An antibody Fv against an excisionase-like protein

The surface covered by this binder is made of helices and loops, with aromatic and aliphatic side chains lying among charged and polar ones. It belongs to an excisionase-like domain-containing protein from Burkholderiaceae. All structures and outcomes here are computed, and none is measured.

Target sequence: MKIKLGDWLAREFQPPPAIRTARRWIKAGKIYPPAVKIGISYYVEEGAIFQGAIARPRLAERIPK

Starting binder: VH: QVQLVQSGAEVKKPGSSVKVSCKASGGTFSNSGISWVRQAPGQGLEWMGWIFPYNGNTNYAQKFQGRVIITADESSNTAYMELNSLKSEDTAVYYCAKNNGASDPEVNVYMRRPLEIWGQGTMVTVSS VL: DIVLTQTPLSLPVSLGDQASISCRSSQSVETSNGINFLHWYLQKPGQSPKLLIYKVSFRASGVPDRFSGSGSGTDFTLKISRVEAEDLGVYFCSQNLDIPRVTFGAGTKLELK

Predicted complex (target, then binder):
Amino acid sequence: MKIKLGDWLAREFQPPPAIRTARRWIKAGKIYPPAVKIGISYYVEEGAIFQGAIARPRLAERIPK
Amino acid sequence: QVQLVQSGAEVKKPGSSVKVSCKASGGTFSNSGISWVRQAPGQGLEWMGWIFPYNGNTNYAQKFQGRVIITADESSNTAYMELNSLKSEDTAVYYCAKNNGASDPEVNVYMRRPLEIWGQGTMVTVSS
Amino acid sequence: DIVLTQTPLSLPVSLGDQASISCRSSQSVETSNGINFLHWYLQKPGQSPKLLIYKVSFRASGVPDRFSGSGSGTDFTLKISRVEAEDLGVYFCSQNLDIPRVTFGAGTKLELK
């Protein structure tokens, strides 16, 4: 069963991310099964997961600012 | 499919410490949290604490605060739970467990999922 | 901490019976958007716990449809429509409303009469 992206985000995350963050995840292929776009809205399977690899910052980026 | 494999059984004396390892295979666990849960013989399950290996953040149950140290080594895909000042009441099977989703710490967002993948358990016996 | 109280603690059954297990929480496990973070596990003898039901009513992968969950707020139920031998063991409810913290009920042992 597919639900709107915004509803899925509110259900599955603490805190819910901004819609544009989730759209970046979709574009990067980090949601499985993949979201579908119907009209102007994205829909995801109710049981979808965020499974994108989180890149470890490169050594230079891990040095304190 | 990720599997969690734990170190072998241990027998300890009161007042000593134990360090149990939990290695992920078939994937990485750095993008989701690892919890430690124990079960005394004939008893229920008790959550001890958690680590998010990506950034090393920990959260401990109040009962274990000050006695438990949970760490992770991303390079070896291994989490560790160290329990200090052991008492006979600490005799239990110790499990590591994780969810099946990921989180995005760069935007401080964590996916809410139950503990879905469990290690085989490590028996720790504390006896004089 | 949110305390989960399971009843009964022991549930003797015959194979083919319907079984029902209650879990009551000391506080609501419901978010402001109506989602209840209440889950059920089965632990068979000598095994690690295995997830059966998450968020009240969603069956985990491979869990037969004879398992069903219901409830909201503080009062939750797991039902098994026809108990099979492979269903015997200890059932735990669990909550993780305030991640990463987790609490468990004391367990219900489903055993043959």
């Amino acid at each position: 069963m597919k639900i709107k992206l915004g509803d899925w985000l509110a259900r599955e995350f603490q805190p819910p991310p901004a819609i544009r963050t989730a759209r970046r995840w979709i574009k990067a292929g980090k949601i499985y099964p993949p979201a579908v776009k119907i009209g102007i809205s994205y829909y995801v399977e109710e049981g979808a997961i965020f499974q994108g690899a989180i890149a470890r910052p490169r050594l230079a980026e891990r040095i304190p600012k | 499919q990720v599997q969690l494999v734990q170190s072998g059984a241990e027998v300890k004396k009161p007042g000593s410490s134990v360090k149990v390892s939990c290695k992920a295979s078939g994937g990485t666990f750095s993008n989701s949290g690892i919890s430690w849960v124990r079960q005394a013989p004939g008893q229920g399950l008790e959550w001890m604490g958690w680590i998010f290996p990506y950034n090393g953040n920990t959260n401990y149950a109040q009962k274990f605060q000050g006695r438990v140290i949970i760490t992770a080594d991303e390079s070896s895909n291994t989490a560790y739970m160290e329990l200090n000042s052991l008492k006979s009441e600490d005799t239990a099977v110790y499990y590591c467990a994780k969810n099946n989703g990921a989180s995005d710490p760069e935007v401080n967002v964590y996916m809410r999922r139950p503990l879905e993948i469990w290690g085989q358990g490590t028996m720790v016996t504390v006896s004089s | 901490d949110i305390v989960l109280t399971q009843t009964p603690l022991s549930l003797p059954v015959s194979l083919g019976d319907q079984a029902s297990i209650s879990c009551r929480s000391s506080q609501s496990v419901e978010t402001s958007n109506g989602i209840n973070f209440l889950h059920w596990y089965l632990q068979k003898p000598g095994q690690s716990p295995k997830l059966l039901i998450y968020k009240v009513s969603f069956r985990a992968s491979g869990v037969p449809d004879r398992f069903s969950g219901s409830g909201s707020g503080t009062d939750f139920t797991l039902k098994i429509s026809r108990v099979e031998a492979e269903d015997l063991g200890v059932y735990f409810c669990s909550q993780n409303l305030d991640i990463p913290r987790v609490t468990f009920g004391a367990g219900t042992k489903l055993e043959l009469k």

Numbering is sequential along each chain. Binder residues are labelled heavy-chain or light-chain, and the starting design is the first running best.

1. With heavy-chain Asn31→Ser + light-chain Leu97→Glu, predicted affinity stays about where it was. The replacements shorten a polar side chain in CDR-H1 and add a charge to CDR-L3. Neither the starting design nor this candidate docks convincingly, so there are no reliable contacts to compare.

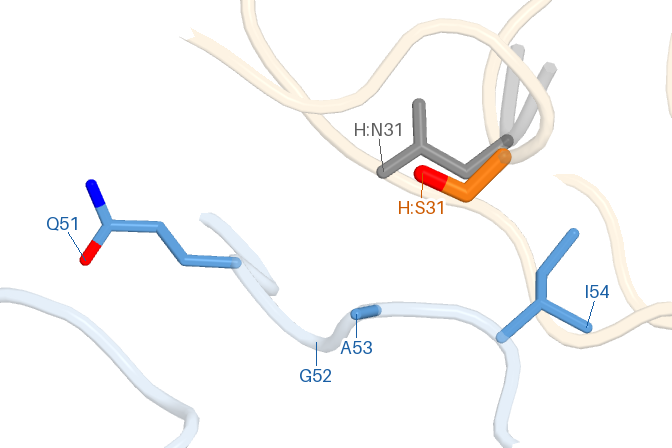
Heavy-chain Asn31→Ser near target Gln51, Gly52, Ala53 and Ile54, with the old side chain gray, the new one orange and the target blue. In every panel, a dashed line is a polar contact in that particular model; the text goes by what most predictions agree on, which may be fewer bonds.

2. For the binder carrying heavy-chain Val109→Asp + Arg112→Tyr, predicted association is disfavored relative to the running best. CDR-H3 trades a hydrophobic side chain for an acid and a basic one for an aromatic ring. With the binder's placement still uncertain, contacts cannot explain the decline.

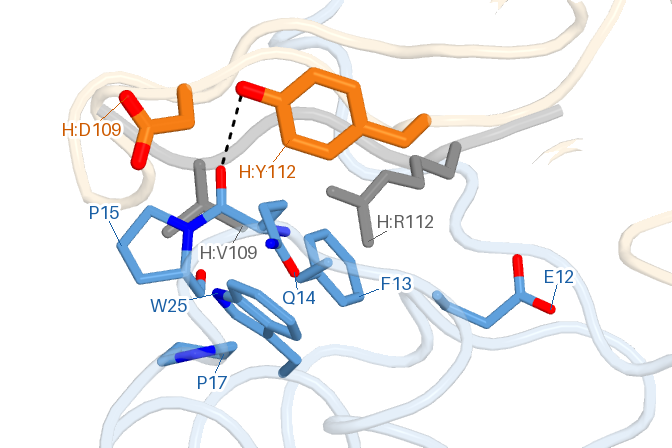
Heavy-chain Val109→Asp + Arg112→Tyr with target Glu12 through Pro15, Pro17 and Trp25.

3. Heavy-chain Asn99→Ala leaves predicted binding roughly as it is. An amide is removed from the base of CDR-H3, and the binder still finds no well-defined position on the target.

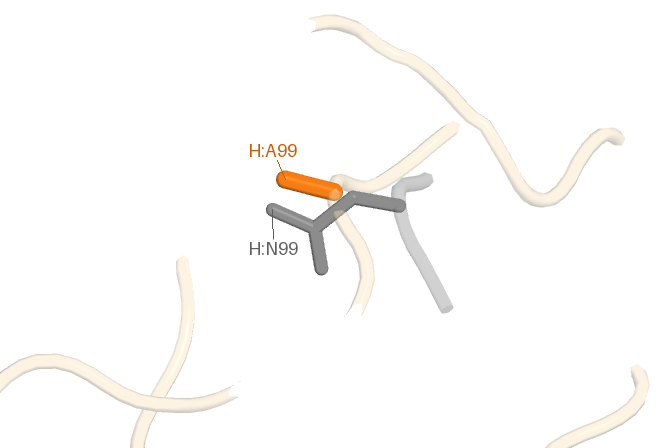
Heavy-chain Asn99→Ala, with no target residue near enough to draw.

4. Introducing heavy-chain Ser32→Tyr raises predicted binding, and this candidate becomes the running best. A credible docking arrangement appears, in which the CDR-H1 tyrosine grazes target Gln51 and Gly52. Its longer reach may help seat the loop, although such light contact hardly explains the whole gain.

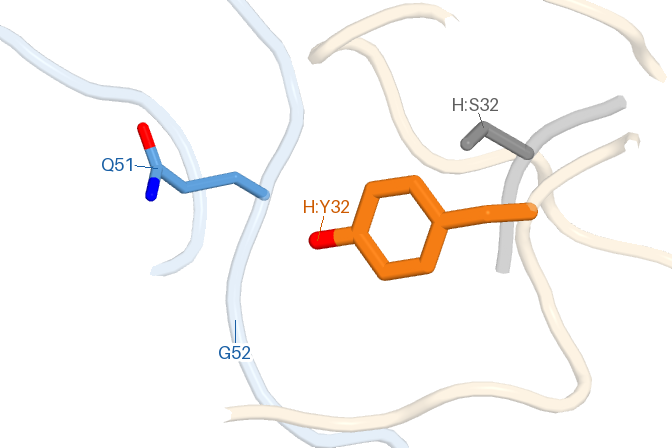
Heavy-chain Ser32→Tyr beside target Gln51 and Gly52.

5. With heavy-chain Tyr110→Leu + Arg112→Asn, predicted affinity falls sharply. In the running best, these CDR-H3 residues pair their backbones with those of target Gln14 and Glu12, respectively. The arginine also lies against both target residues and hydrogen-bonds to Gln14. The candidate no longer docks reliably, perhaps because the new side chains cannot support that pairing, but their effects are not separated here.

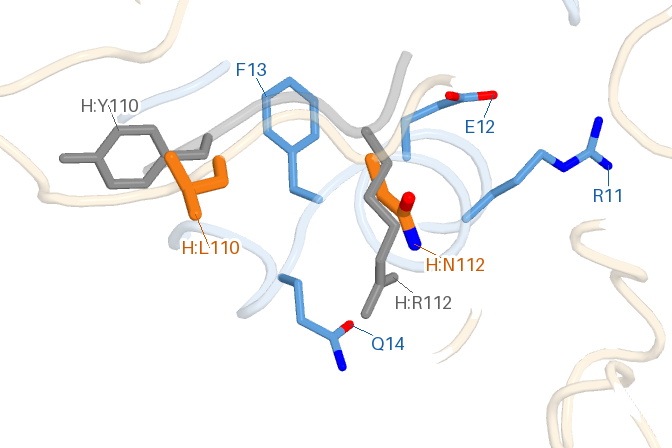
Heavy-chain Tyr110→Leu + Arg112→Asn with target Arg11 through Gln14.

6. For the binder carrying heavy-chain Tyr54→Trp, modelled association is on par with the running best. The CDR-H2 tyrosine rests against target Arg56, whereas the tryptophan only brushes target Arg62. The larger ring brings no evident advantage, and tyrosine stays.

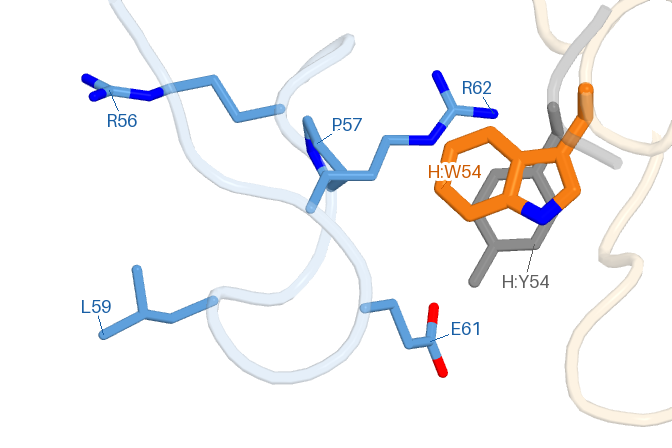
Heavy-chain Tyr54→Trp with target Arg56, Pro57, Leu59, Glu61 and Arg62.

7. Light-chain Pro100→Arg strengthens predicted binding and is carried forward. The CDR-L3 proline has no persistent target contact, and the arginine just reaches target Gln14. Elsewhere, heavy-chain Tyr32 and Arg112 gain hydrogen bonds to the backbones of target Gln51 and Phe13, respectively, and light-chain Asn33 settles against target Ala10. Heavy-chain Tyr54 loses its packing on target Arg56, while target Gln14 loses a hydrogen bond from heavy-chain Arg112 and packing from light-chain Ile99. The benefit may be indirect, with removal of the rigid proline letting the loops readjust.

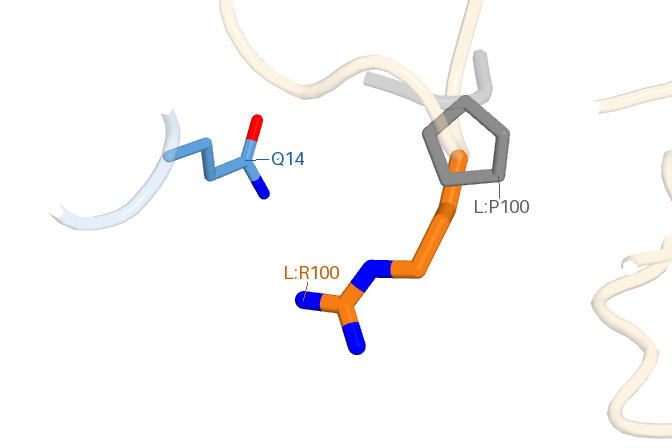
Light-chain Pro100→Arg near target Gln14.

8. Introducing heavy-chain Arg112→Asn alone greatly lowers predicted binding. Asparagine keeps the backbone pairing with target Glu12 but loses the hydrogen bond to the Phe13 backbone and the packing on Gln14. The binder shifts, separating heavy-chain Asp104 from target Trp25, and new contacts, including a salt bridge from heavy-chain Arg113 to target Glu12, do not compensate. Arginine's length and hydrogen-bond donors appear to hold CDR-H3 in place.

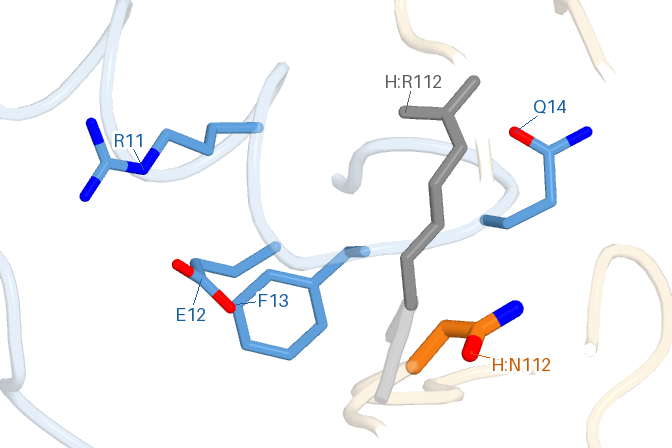
Heavy-chain Arg112→Asn with target Arg11 through Gln14.

9. With light-chain Asp98→Tyr, computed affinity drops steeply. The CDR-L3 aspartate hydrogen-bonds to target Gln14, and with tyrosine there is no dependable docking arrangement. A compact carboxylate is a good partner for a glutamine amide, and the bulky ring probably cannot take its place.

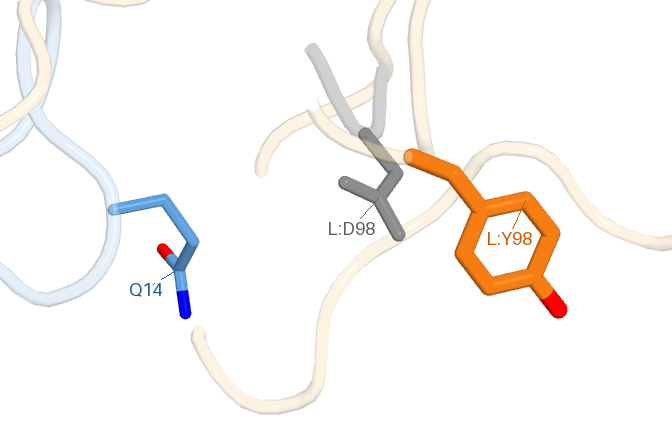
Light-chain Asp98→Tyr beside target Gln14.

10. For the binder carrying light-chain Ile99→Val, predicted association is favored over the running best, which it replaces. Both residues hydrogen-bond to target Gln14 through their own backbone, so the contacts do not explain the gain. The smaller branched side chain may simply fit CDR-L3 more easily.

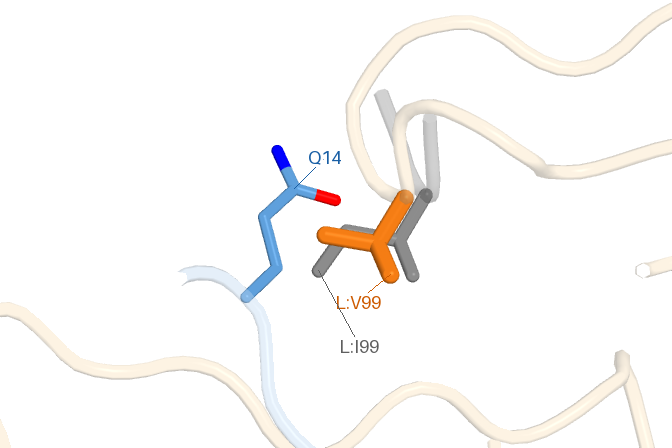
Light-chain Ile99→Val beside target Gln14.

11. Light-chain Asn33→Phe leaves modelled binding essentially unchanged and is not retained. The CDR-L1 asparagine lies against target Ala10 and hydrogen-bonds to its backbone. Phenylalanine gives up that bond but packs against both Ala10 and target Pro16, apparently an even trade of polar for nonpolar contact.

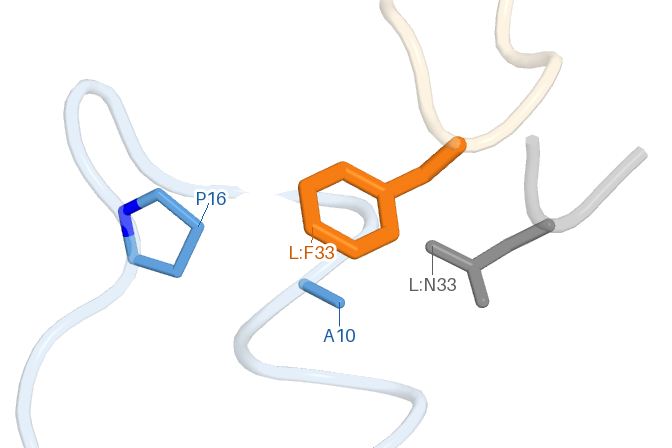
Light-chain Asn33→Phe with target Ala10 and Pro16.

12. Introducing heavy-chain Phe52→Ile + light-chain Ile35→Val raises predicted binding, and both enter the running best. The CDR-H2 position has no lasting target contact with either residue, and the CDR-L1 valine rests on target Arg11 as isoleucine does. Elsewhere, heavy-chain Thr28 packs against target Gly52, and heavy-chain Asn31 and Tyr32 hydrogen-bond to that glycine's backbone, while heavy-chain Val107 leaves target Thr21. Closer seating of CDR-H1 may explain the gain, but neither replacement can be credited alone.

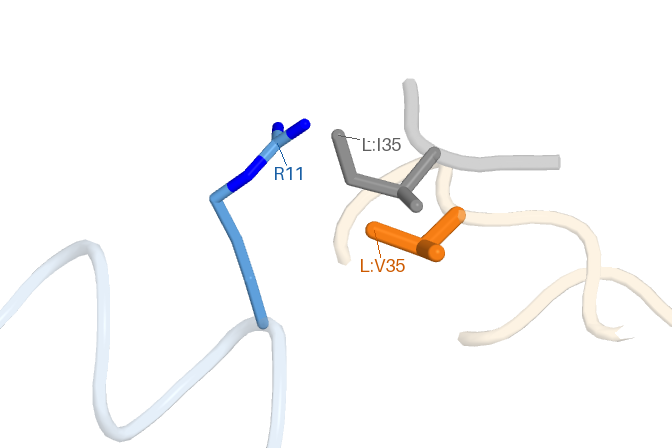
Light-chain Ile35→Val beside target Arg11.

13. With heavy-chain Tyr110→Lys, predicted affinity falls. The backbone pairing with target Gln14 survives, and heavy-chain Val109 gains contact with target Pro15. However, heavy-chain Thr28, Asn31 and Tyr54 lose contacts with target Gly52, Ala53 and Arg56, respectively. The aromatic ring may help shape CDR-H3 in a way that a flexible, charged side chain cannot.

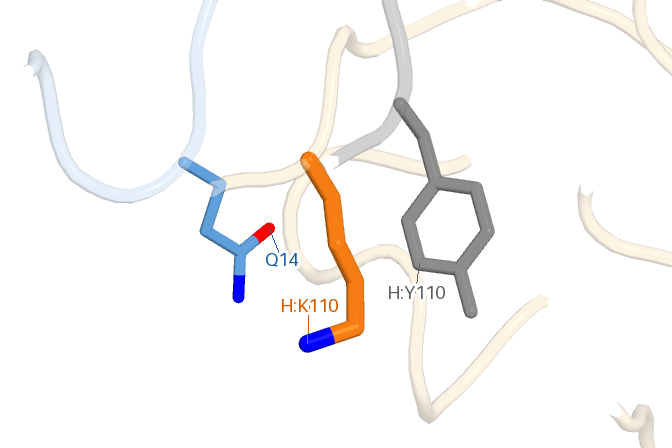
Heavy-chain Tyr110→Lys beside target Gln14.

14. For the binder carrying heavy-chain Arg113→Leu + light-chain Asn33→Tyr, predicted association is strongly disfavored relative to the running best. The CDR-H3 arginine packs against target Ile49, which leucine scarcely reaches. The tyrosine adds target Arg11 to the existing Ala10 contact, but CDR-H1 loses packing along target Gly52 to Ile54. The earlier tolerance of phenylalanine at light-chain position 33 casts suspicion on the loss of arginine, though neither replacement is tested alone.

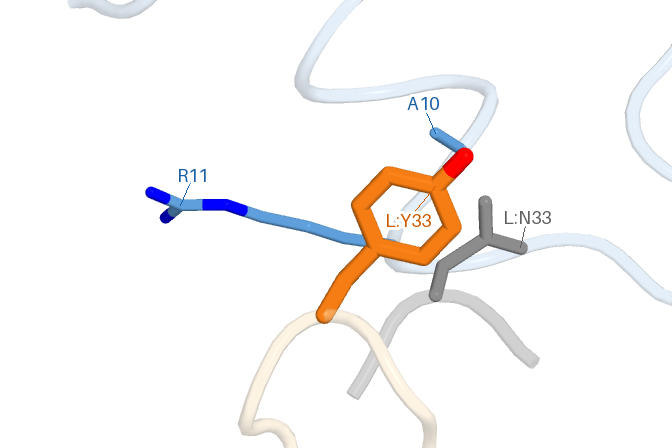
Light-chain Asn33→Tyr with target Ala10 and Arg11.

15. Light-chain Phe58→Pro leaves predicted binding much as it is. The CDR-L2 phenylalanine only skims target Glu46, and proline makes no sustained contact, which suggests that the ring contributes little.

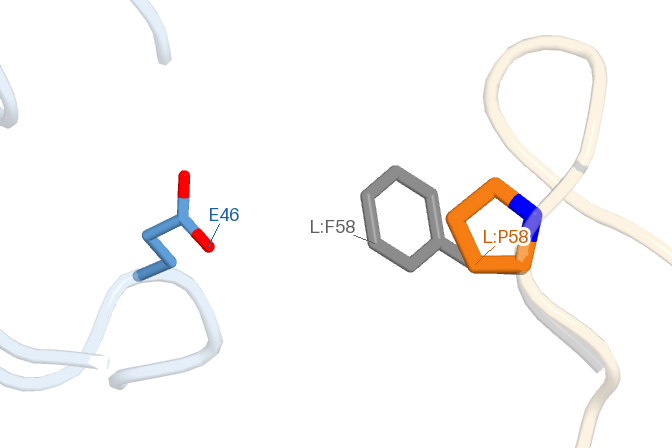
Light-chain Phe58→Pro near target Glu46.

16. Introducing light-chain Phe58→Ile leaves computed binding about intact. Isoleucine also loses the glancing contact with target Glu46. This peripheral position seems to accept quite different nonpolar shapes, and phenylalanine remains.

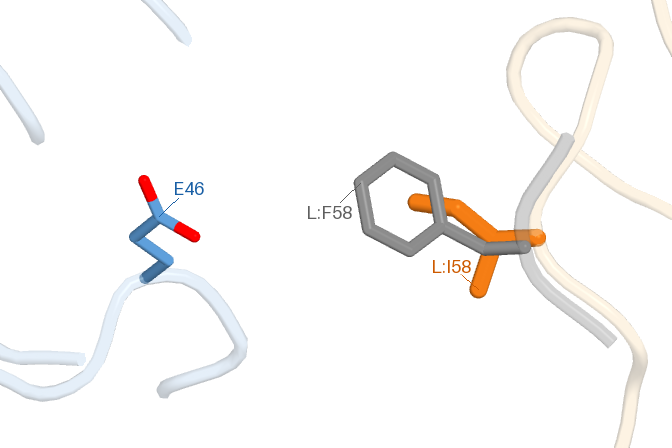
Light-chain Phe58→Ile near target Glu46.

17. With heavy-chain Asn108→Val, predicted affinity falls markedly. The CDR-H3 asparagine lightly touches target Gln14 and Pro15, and valine brushes Pro15 alone. Heavy-chain Glu106 gains a salt bridge to target Arg24, but CDR-H1 loses contacts with target Gly52 and Ala53. The local change seems too small to explain the outcome, so the branched valine may be disturbing a loop shape that asparagine permits.

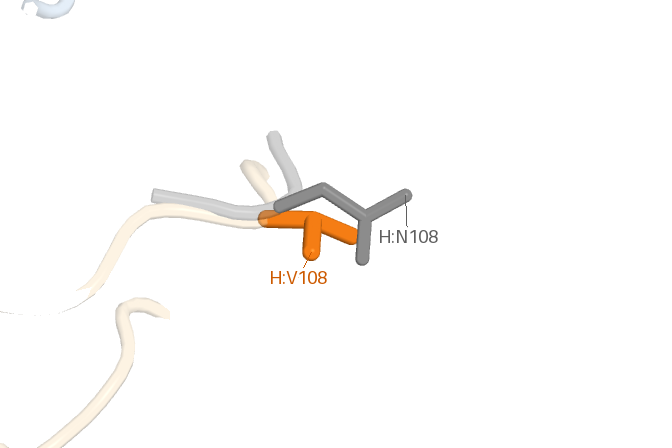
Heavy-chain Asn108→Val, with no target residue within drawing range.

The best design overall is candidate 12, which carries heavy-chain Ser32→Tyr + Phe52→Ile and light-chain Ile35→Val + Ile99→Val + Pro100→Arg. It is predicted to bind far better than the starting design, with a confidently modelled interface.

Final binder: VH: QVQLVQSGAEVKKPGSSVKVSCKASGGTFSNYGISWVRQAPGQGLEWMGWIIPYNGNTNYAQKFQGRVIITADESSNTAYMELNSLKSEDTAVYYCAKNNGASDPEVNVYMRRPLEIWGQGTMVTVSS VL: DIVLTQTPLSLPVSLGDQASISCRSSQSVETSNGVNFLHWYLQKPGQSPKLLIYKVSFRASGVPDRFSGSGSGTDFTLKISRVEAEDLGVYFCSQNLDVRRVTFGAGTKLELK

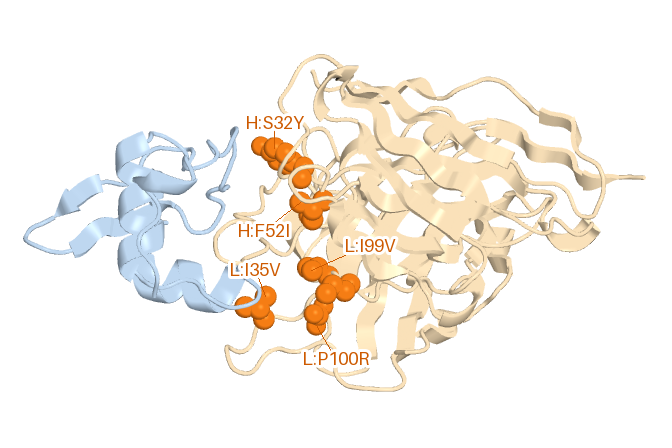
The final complex, with the target pale blue, the binder pale orange and side chains that differ from the start as orange spheres.

Against this target, the predictions favor a CDR-H3 that pairs its backbone with target Glu12 and Gln14, with arginine at heavy-chain position 112 and tyrosine at 110. Target Gln14 is further held by a small acid, light-chain Asp98, and by light-chain Val99. Nonpolar heavy-chain Val109 and Met111 cover a patch that includes target Trp8, Phe13, Pro17, Trp25, Ile49 and Phe50, while heavy-chain Asp104 hydrogen-bonds to Trp25 and Arg113 rests on Ile49. Salt bridges join light-chain Lys55 to target Glu12 and heavy-chain Glu74 to target Arg56. Of these last supporting contacts, none is tested by a single replacement.

The predictions also favor CDR-H1 seated along target Gly52 to Ile54, with heavy-chain Asn31 and Tyr32 offering hydrogen bonds to the glycine backbone. Light-chain positions 33 and 58 and heavy-chain position 54 tolerate the alternatives tried singly. The replacements to avoid are a short amide at heavy-chain 112, lysine at heavy-chain 110, valine at heavy-chain 108 and a bulky ring at light-chain 98. A new local contact is not expected to help if CDR-H1 loses its hold in exchange.